Interviewer: The target is a bacterial N-acetyltransferase domain-containing protein.

Its sequence: MTEERLLRRDEIPLVWEIDRSEVIGHLYSVEAGQLVLRPEFYDMRGWPEGEAEHYTPILLDCFDRGGWFLGLFDQGRLIGAVVLDPRRLGPERDWLQLKFLHLSHAYRRRGLGAHLFHLAATQARHLGASALYVSATPSQNTVDFYTRLGCRLCMEPDEELYRLEPEDVHLVFNL

The starting minibinder: MRKIYEYEKPLKPEDATEETLERLKGEGIEEFKKEHPEVKIFEAEIYIGDPEDGKAFVLILVNE

The two are predicted to dock like this:
């Protein structure tokens, strides 16, 4: 049994306690507008060094602008989180970015990831968005998770988000 | 605040019909009621897992 609730501002740094460990055997790239899967091995054993220092201010700014932060807890421990950024994207300025979606390794493959994604989708519809935008790390498991849920390759990625993460797979989910 | 209870169900990909998913969701609901007879269900959801795992997950949501 887990619990879900909105995060307080002072709880945002807890997201770095999420165990993002993943053994990656394949990466996607985007070639001629198509997803191409290639073997590439990584043993991801935690957050990159300096990630918390670099990204916490970004999350706090998102929160202070009215971002939606939902946490998933097990016995008081934060084991997952999902974040919507309130900044409008897309050609009609009516998309929202799913800015953060992570589950601790032990809690994956149990439907909780899909549940968090659908909570974000419901919230984004409530806010009047027409789509979710995702800048996904290119691991096979991550991209397959989103595409199985119905995300599709964004043919014209957001310029700012693409410049920040050119190796990510940029996806859109129509609401 | 919402609590989530999870019930794993076997599901072959070829059997993932609307009728099968509704039956499995009902089984998860009955399993929850047996384990928590005095708890009121807010909502029940079902999610199909990864195809290679052959599973579905019934999520029982409870307001607290």
């Amino acid at each position: 049994m887990t619990e879900e609730r909105l995060l307080r501002r002072d709880e945002i740094p807890l997201v770095w306690e999420i165990d993002r460990s993943e053994v990656i055997g394949h990466l996607y790239s985007v070639e001629a507008g198509q997803l191409v899967l290639r073997p590439e091995f990584y043993d991801m054993r935690g957050w990159p060094e300096g990630e918390a220092e670099h990204y916490t201010p970004i999350l706090l700014d998102c929160f202070d602008r009215g971002g939606w932060f939902l946490g998933l807890f097990d016995q008081g421990r934060l084991i997952g989180a999902v974040v919507l950024d309130p900044r409008r994207l897309g050609p009609e300025r009516d998309w929202l970015q799913l800015k953060f979606l992570h589950l601790s390794h032990a809690y994956r493959r149990r439907g909780l990831g899909a549940h968090l994604f659908h909570l974000a989708a419901t919230q984004a519809r409530h806010l009047g968005a027409s789509a979710l935008y995702v800048s996904a790390t290119p691991s096979q498991n991550t991209v397959d998770f989103y595409t199985r849920l119905g995300c599709r390759l964004c043919m014209e990625p957001d310029e700012e988000l693409y410049r920040l993460e050119p190796e990510d797979v940029h996806l859109v989910f129509n609401l | 605040m919402r609590k989530i209870y999870e019930y794993e169900k076997p599901l072959k990909p070829e059997d993932a019909t609307e009728e099968t998913l509704e039956r499995l969701k009902g089984e998860g609901i009955e399993e929850f009621k047996k384990e928590h007879p005095e708890v009121k269900i807010f909502e029940a959801e079902i999610y199909i897992g990864d195809p290679e795992d052959g599973k579905a997950f019934v999520l029982i949501l409870v307001n607290e």

All structures and outcomes here are computed predictions, with nothing measured in a lab.

What is your verdict on the binder mutations K3N and E6D together: a help, a hindrance, or neither?

Designer: A hindrance to predicted binding. Binder K3 rests against target M1 and E3, while binder E6 touches target L112 and forms a salt bridge with R110. Neither replacement holds a steady contact, perhaps because both are too short. The starting design remains the incumbent.

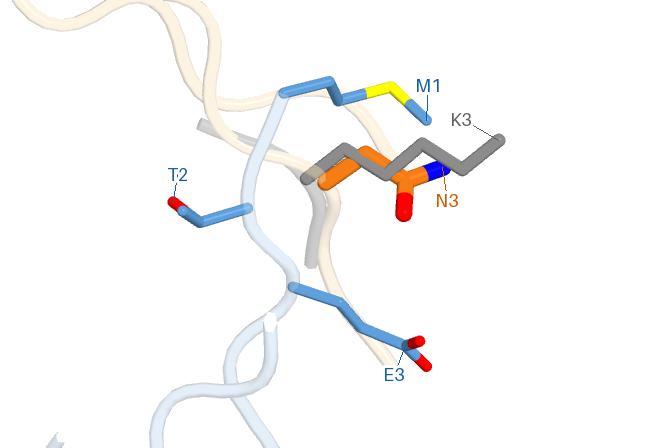
K3N beside target M1, T2 and E3, with the old side chain gray, the new one orange and target residues blue. The close-ups each come from a single predicted structure, whose polar contacts are dashed; a bond that most other predictions lack is treated as absent in the text.

Interviewer: Do K3E and F57Y strengthen the binder's hold?

Designer: No, predicted binding gets weaker. Binder Y57 keeps the ring's contacts with target R109, R110 and G111 and adds a hydrogen bond to the R109 backbone. But the new glutamate sits near target E3, and binder R2 loses its salt bridge to target E4. Charge repulsion is plausible, though neither mutation is tested alone.

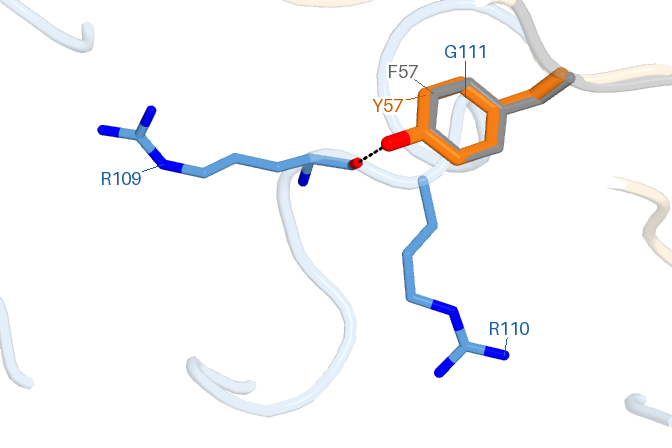
F57Y with target R109, R110 and G111.

Interviewer: With F57N and L59A, is binding increased, decreased, or unchanged?

Designer: Greatly decreased in the prediction, with no reliable placement of the binder. In the incumbent, F57 covers the target's R109 to G111 loop and L59 meets target H115. Smaller side chains, one of them polar, probably remove too much hydrophobic surface.

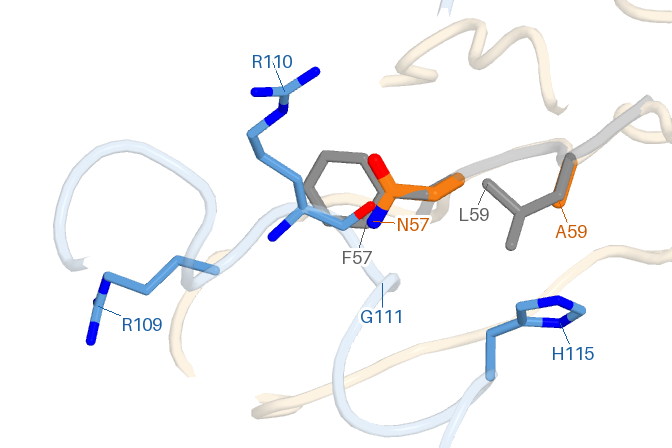
F57N and L59A laid onto the incumbent's pose, with target R109, R110, G111 and H115.

Interviewer: Does R2N bring about stronger binding than the incumbent's?

Designer: No, modelled binding weakens. Binder N2 keeps the backbone hydrogen bond to target E4, but a neutral hydrogen bond replaces arginine's salt bridge. That suggests the charge pairing matters.

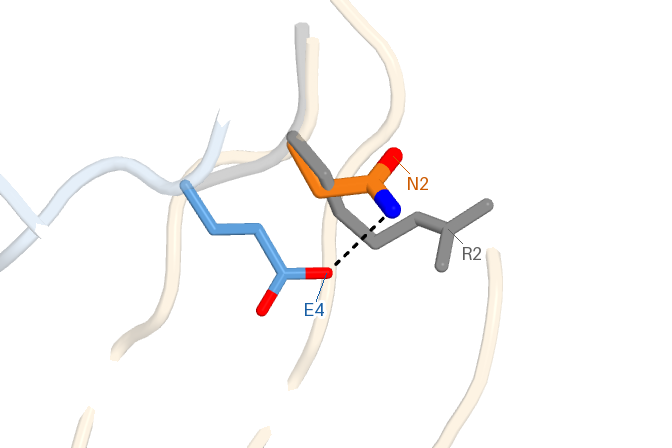
R2N beside target E4.

Interviewer: M1I: keep or toss, binding-wise?

Designer: Keep; predicted binding improves. At the binder's N-terminus, methionine touches target E3, whereas isoleucine lies against both E3 and R5. Broader contact along that target strand may explain the gain in this setting. This becomes the incumbent.

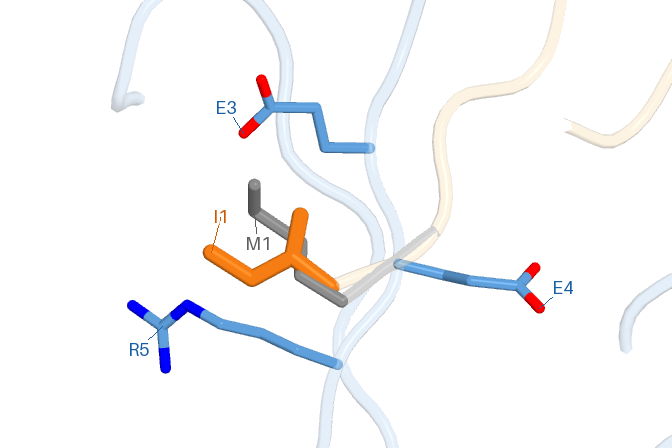
M1I with target E3, E4 and R5.

Interviewer: Is I1M with N63F a help, a hindrance, or neither?

Designer: A large predicted hindrance, leaving the binder's position uncertain. Binder I1 touches target E3 and R5, while N63, on the binder's third strand, has no steady target contact. Undoing the previous gain may contribute, but the contacts don't explain so large a drop.

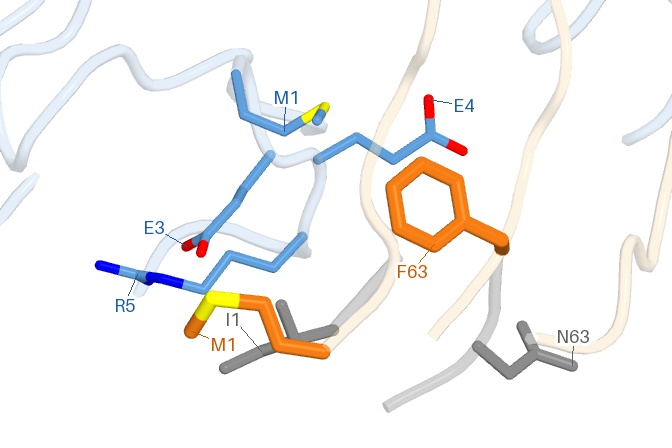
I1M and N63F with target M1, E3, E4 and R5.

Interviewer: Does P51D strengthen the hold on the target?

Designer: No, computed binding gets weaker. Binder P51, in a loop, only grazes target R148. Aspartate makes no lasting contact despite its complementary charge, and neighbouring E52 loses its salt bridge to target R109. Proline's rigidity may help shape this loop.

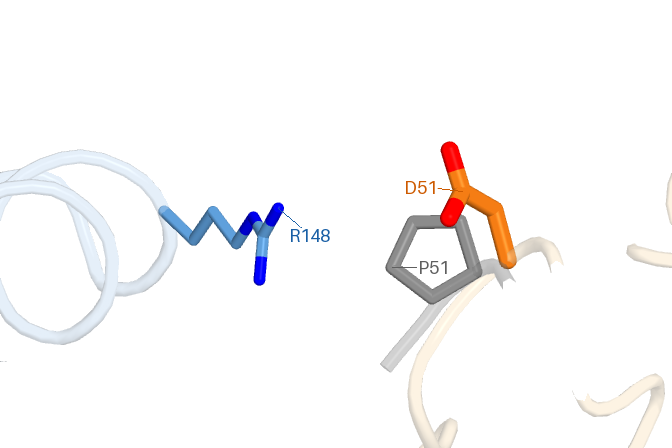
P51D near target R148.

Interviewer: How would you classify the effect of Y47M with P51Q?

Designer: Predicted binding is sharply decreased. On the binder's second strand, M47 retains tyrosine's contacts with target G111, A114 and H115 and adds H118. Binder Q51 brushes target R148, as proline does. The contacts don't account for the loss, which could involve the missing aromatic ring, a looser loop, or both.

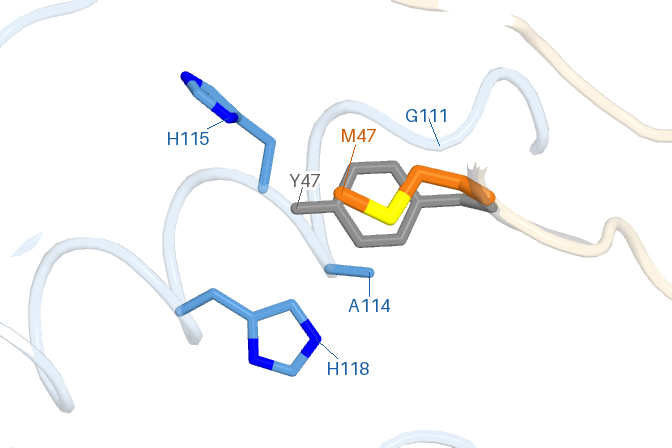
Y47M with target G111, A114, H115 and H118.

Interviewer: Do I4Y and Y47Q give stronger binding than the incumbent's?

Designer: No, modelled binding weakens greatly, and no dependable arrangement emerges. Binder I4 makes a backbone hydrogen bond with target T2 and nestles against L112, while binder Y47 lies on the target helix. Tyrosine may crowd position 4, and glutamine may replace the ring at 47 poorly.

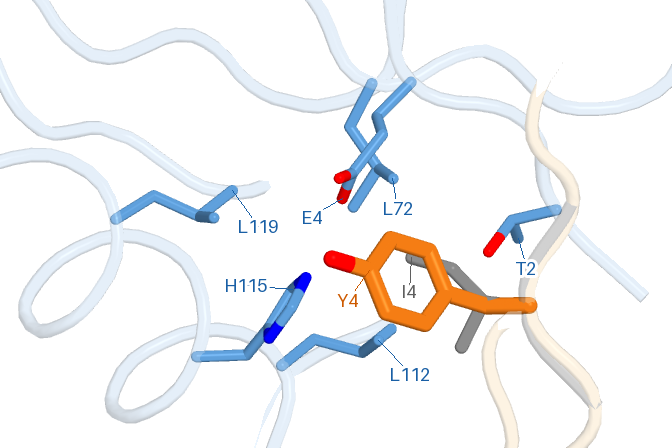
I4Y laid onto the incumbent's pose, with target T2, E4, L72, L112, H115 and L119.

Interviewer: I1R with I4Y: keep or toss?

Designer: Toss; predicted binding is far worse, and the new contacts cannot be trusted. Binder I1 lies by target R5, which could repel an arginine, and binder I4 by target L112. Both steps containing I4Y fare badly, casting suspicion on its bulk without isolating it.

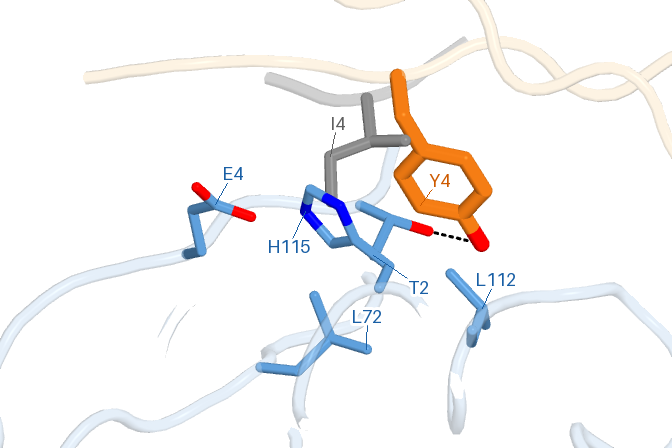
I4Y with target T2, E4, L72, L112 and H115.

Interviewer: What is your verdict on I48L with D50E?

Designer: A help, by the prediction, so both carry forward. Binder position 48 has no steady target contact before or after. Binder E50 still leans on target R109 and pairs with R148, but lacks aspartate's salt bridge to R109. The contacts leave the gain unexplained.

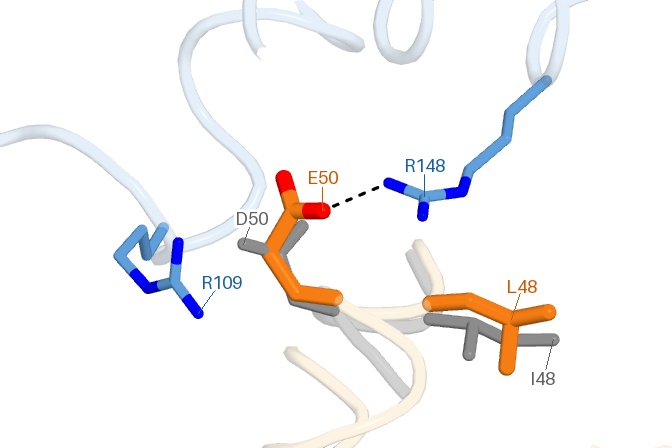
D50E and I48L with target R109 and R148.

Interviewer: Do I1M and G54N strengthen the binder's grip?

Designer: Yes, they strengthen predicted binding, and both enter the incumbent. Binder M1 touches target E3 but gives up R5, and loop position 54 makes no steady target contact either way. Since isoleucine beats methionine in the earlier comparison, G54N may be helping indirectly, although the background has also changed.

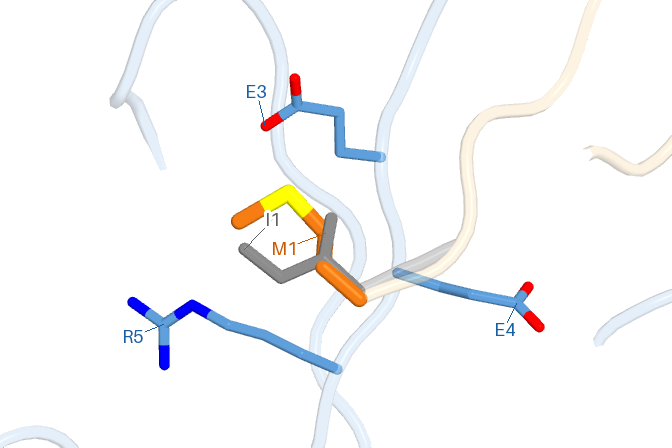
I1M with target E3, E4 and R5.

Interviewer: With K3S and E50D, is binding increased, decreased, or unchanged?

Designer: Essentially unchanged in the prediction, so the incumbent stays. Binder S3 keeps contact with target M1 but loses E3, while binder D50 regains the salt bridge to target R109. The effects may cancel, or both may be small.

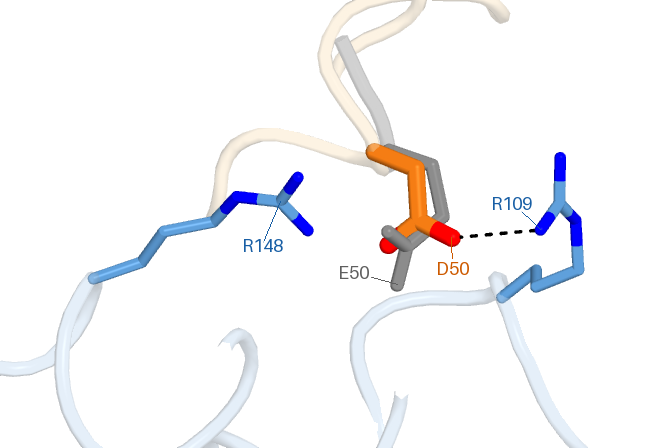
E50D with target R109 and R148.

Interviewer: Do E8T, I46V and I60V bring about stronger binding?

Designer: Yes, stronger binding is predicted, and all three are kept. Each sits on a different binder strand, with no steady target contact before or after, and binder I4 loses a contact with target E4. The interface offers no explanation; a subtle adjustment of the binder's own sheet is possible.

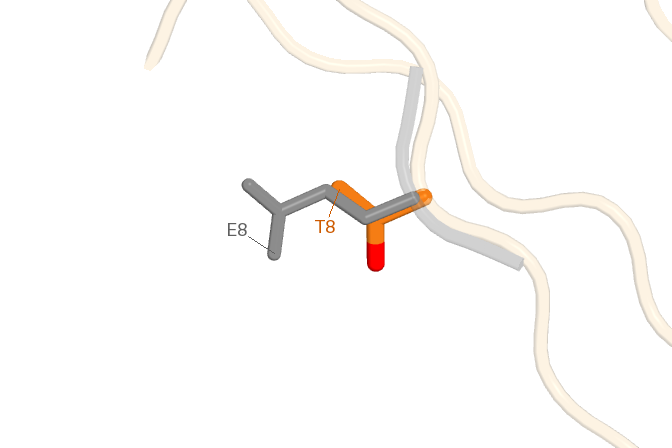
E8T, with no target residue close enough to be drawn.

Interviewer: L61Y: keep or toss?

Designer: Toss; expected binding worsens greatly, and the binder cannot be placed with confidence. Binder L61 sits against target H115, as does L59 on the same strand. A larger, polar-tipped ring probably doesn't fit that shared space.

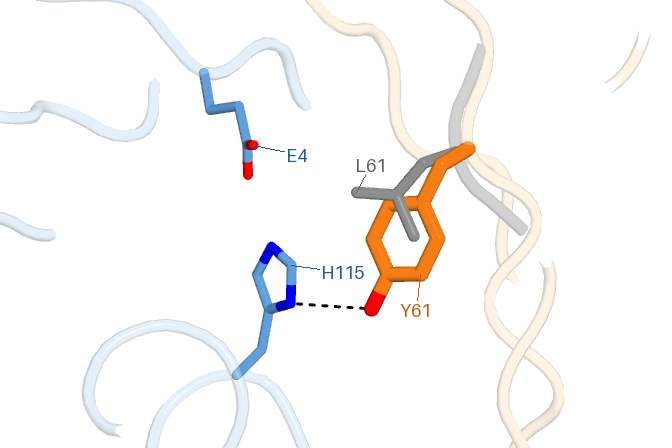
L61Y with target E4 and H115.

Interviewer: Are I4E and L59N a help, a hindrance, or neither?

Designer: A severe hindrance in the prediction, with no credible bound arrangement. Binder I4 and L59 provide nonpolar contact with target L112 and H115, respectively. Charged or polar groups are costly to bury, which may explain the loss, though their shares can't be separated.

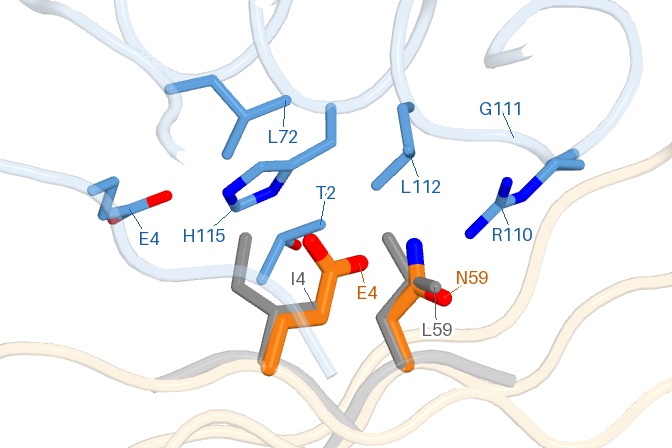
I4E and L59N laid onto the incumbent's pose, with target residues including T2, L112 and H115.

Interviewer: Do R2K and Y5L strengthen the hold?

Designer: No, computed binding gets much weaker. Binder K2 keeps the backbone hydrogen bond to target E4 but loses the salt bridge, and binder L5 still touches target M1. A new salt bridge from binder K3 to target E3 doesn't compensate. As with R2N, losing arginine's pairing may hurt, but so may losing the tyrosine ring.

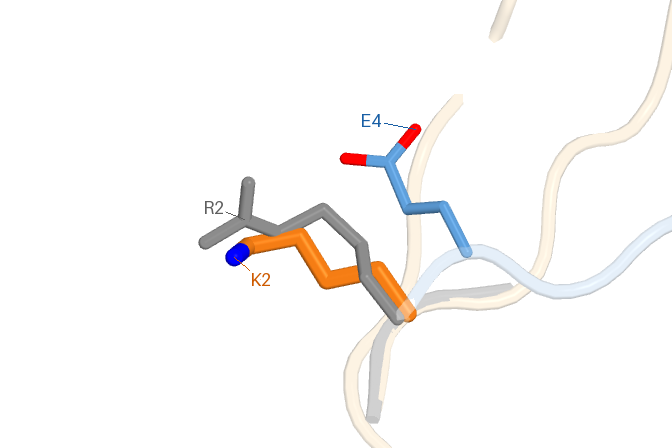
R2K beside target E4.

Interviewer: How would you classify the effect of E64Y?

Designer: Predicted binding is greatly decreased. The binder's terminal glutamate has no steady target contact, and tyrosine only skims target E3. Binder M1 loses its contact with that residue, while binder I4 gains one with target E4. These small shifts hardly explain the size of the drop.

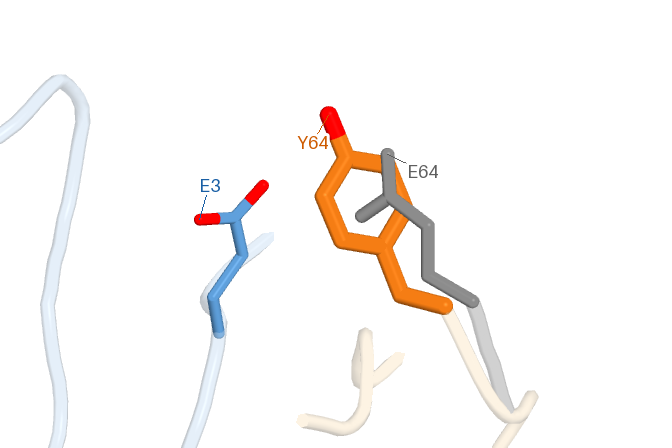
E64Y near target E3.

Interviewer: Which design comes out best overall?

Designer: The one carrying E8T, I46V, I48L, D50E, G54N and I60V, with methionine back at position 1. Its predicted binding is far better than the start's, and its interface is modelled with confidence.

Its sequence: MRKIYEYTKPLKPEDATEETLERLKGEGIEEFKKEHPEVKIFEAEVYLGEPEDNKAFVLVLVNE

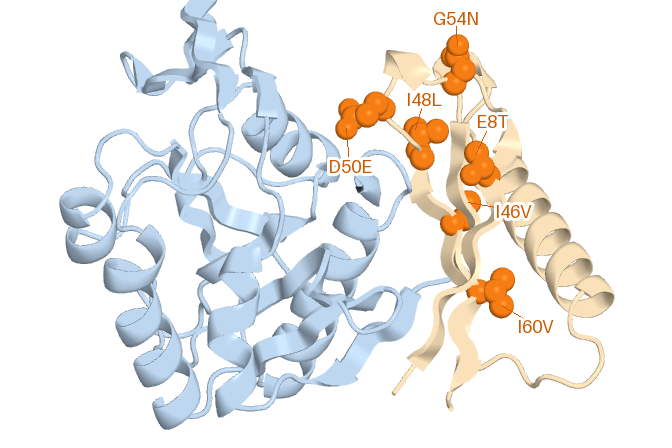
The whole final complex, with the target pale blue, the binder pale orange and side chains that differ from the start as orange spheres.

Interviewer: What does this target want from a binder?

Designer: The predictions favor a strand that pairs with the target's N-terminal strand, through backbone hydrogen bonds from binder positions 2 and 4 to target E4 and T2. They prefer arginine at 2 for its salt bridge, a compact hydrophobic residue at 4 against target L112, and glutamate at 6 reaching target R110.

They also favor keeping binder F57 over the target's R109 to G111 loop, with binder Y47, L59 and L61 around target H115 and binder E45 hydrogen-bonded to it. An acidic binder loop of E50, E52 and D53, with proline at 51, complements target R109 and R148.

The changes to avoid, in these predictions, are shrinking the hydrophobic contacts or making them polar, placing an acid at binder position 3, and introducing aromatic rings at 4, 61, 63 or 64, though much of that evidence comes from combined mutations. Extra contacts alone don't assure a predicted gain. Most retained mutations make no steady target contact, so the predictions favor preserving the interface while exploring modest changes in the binder around it.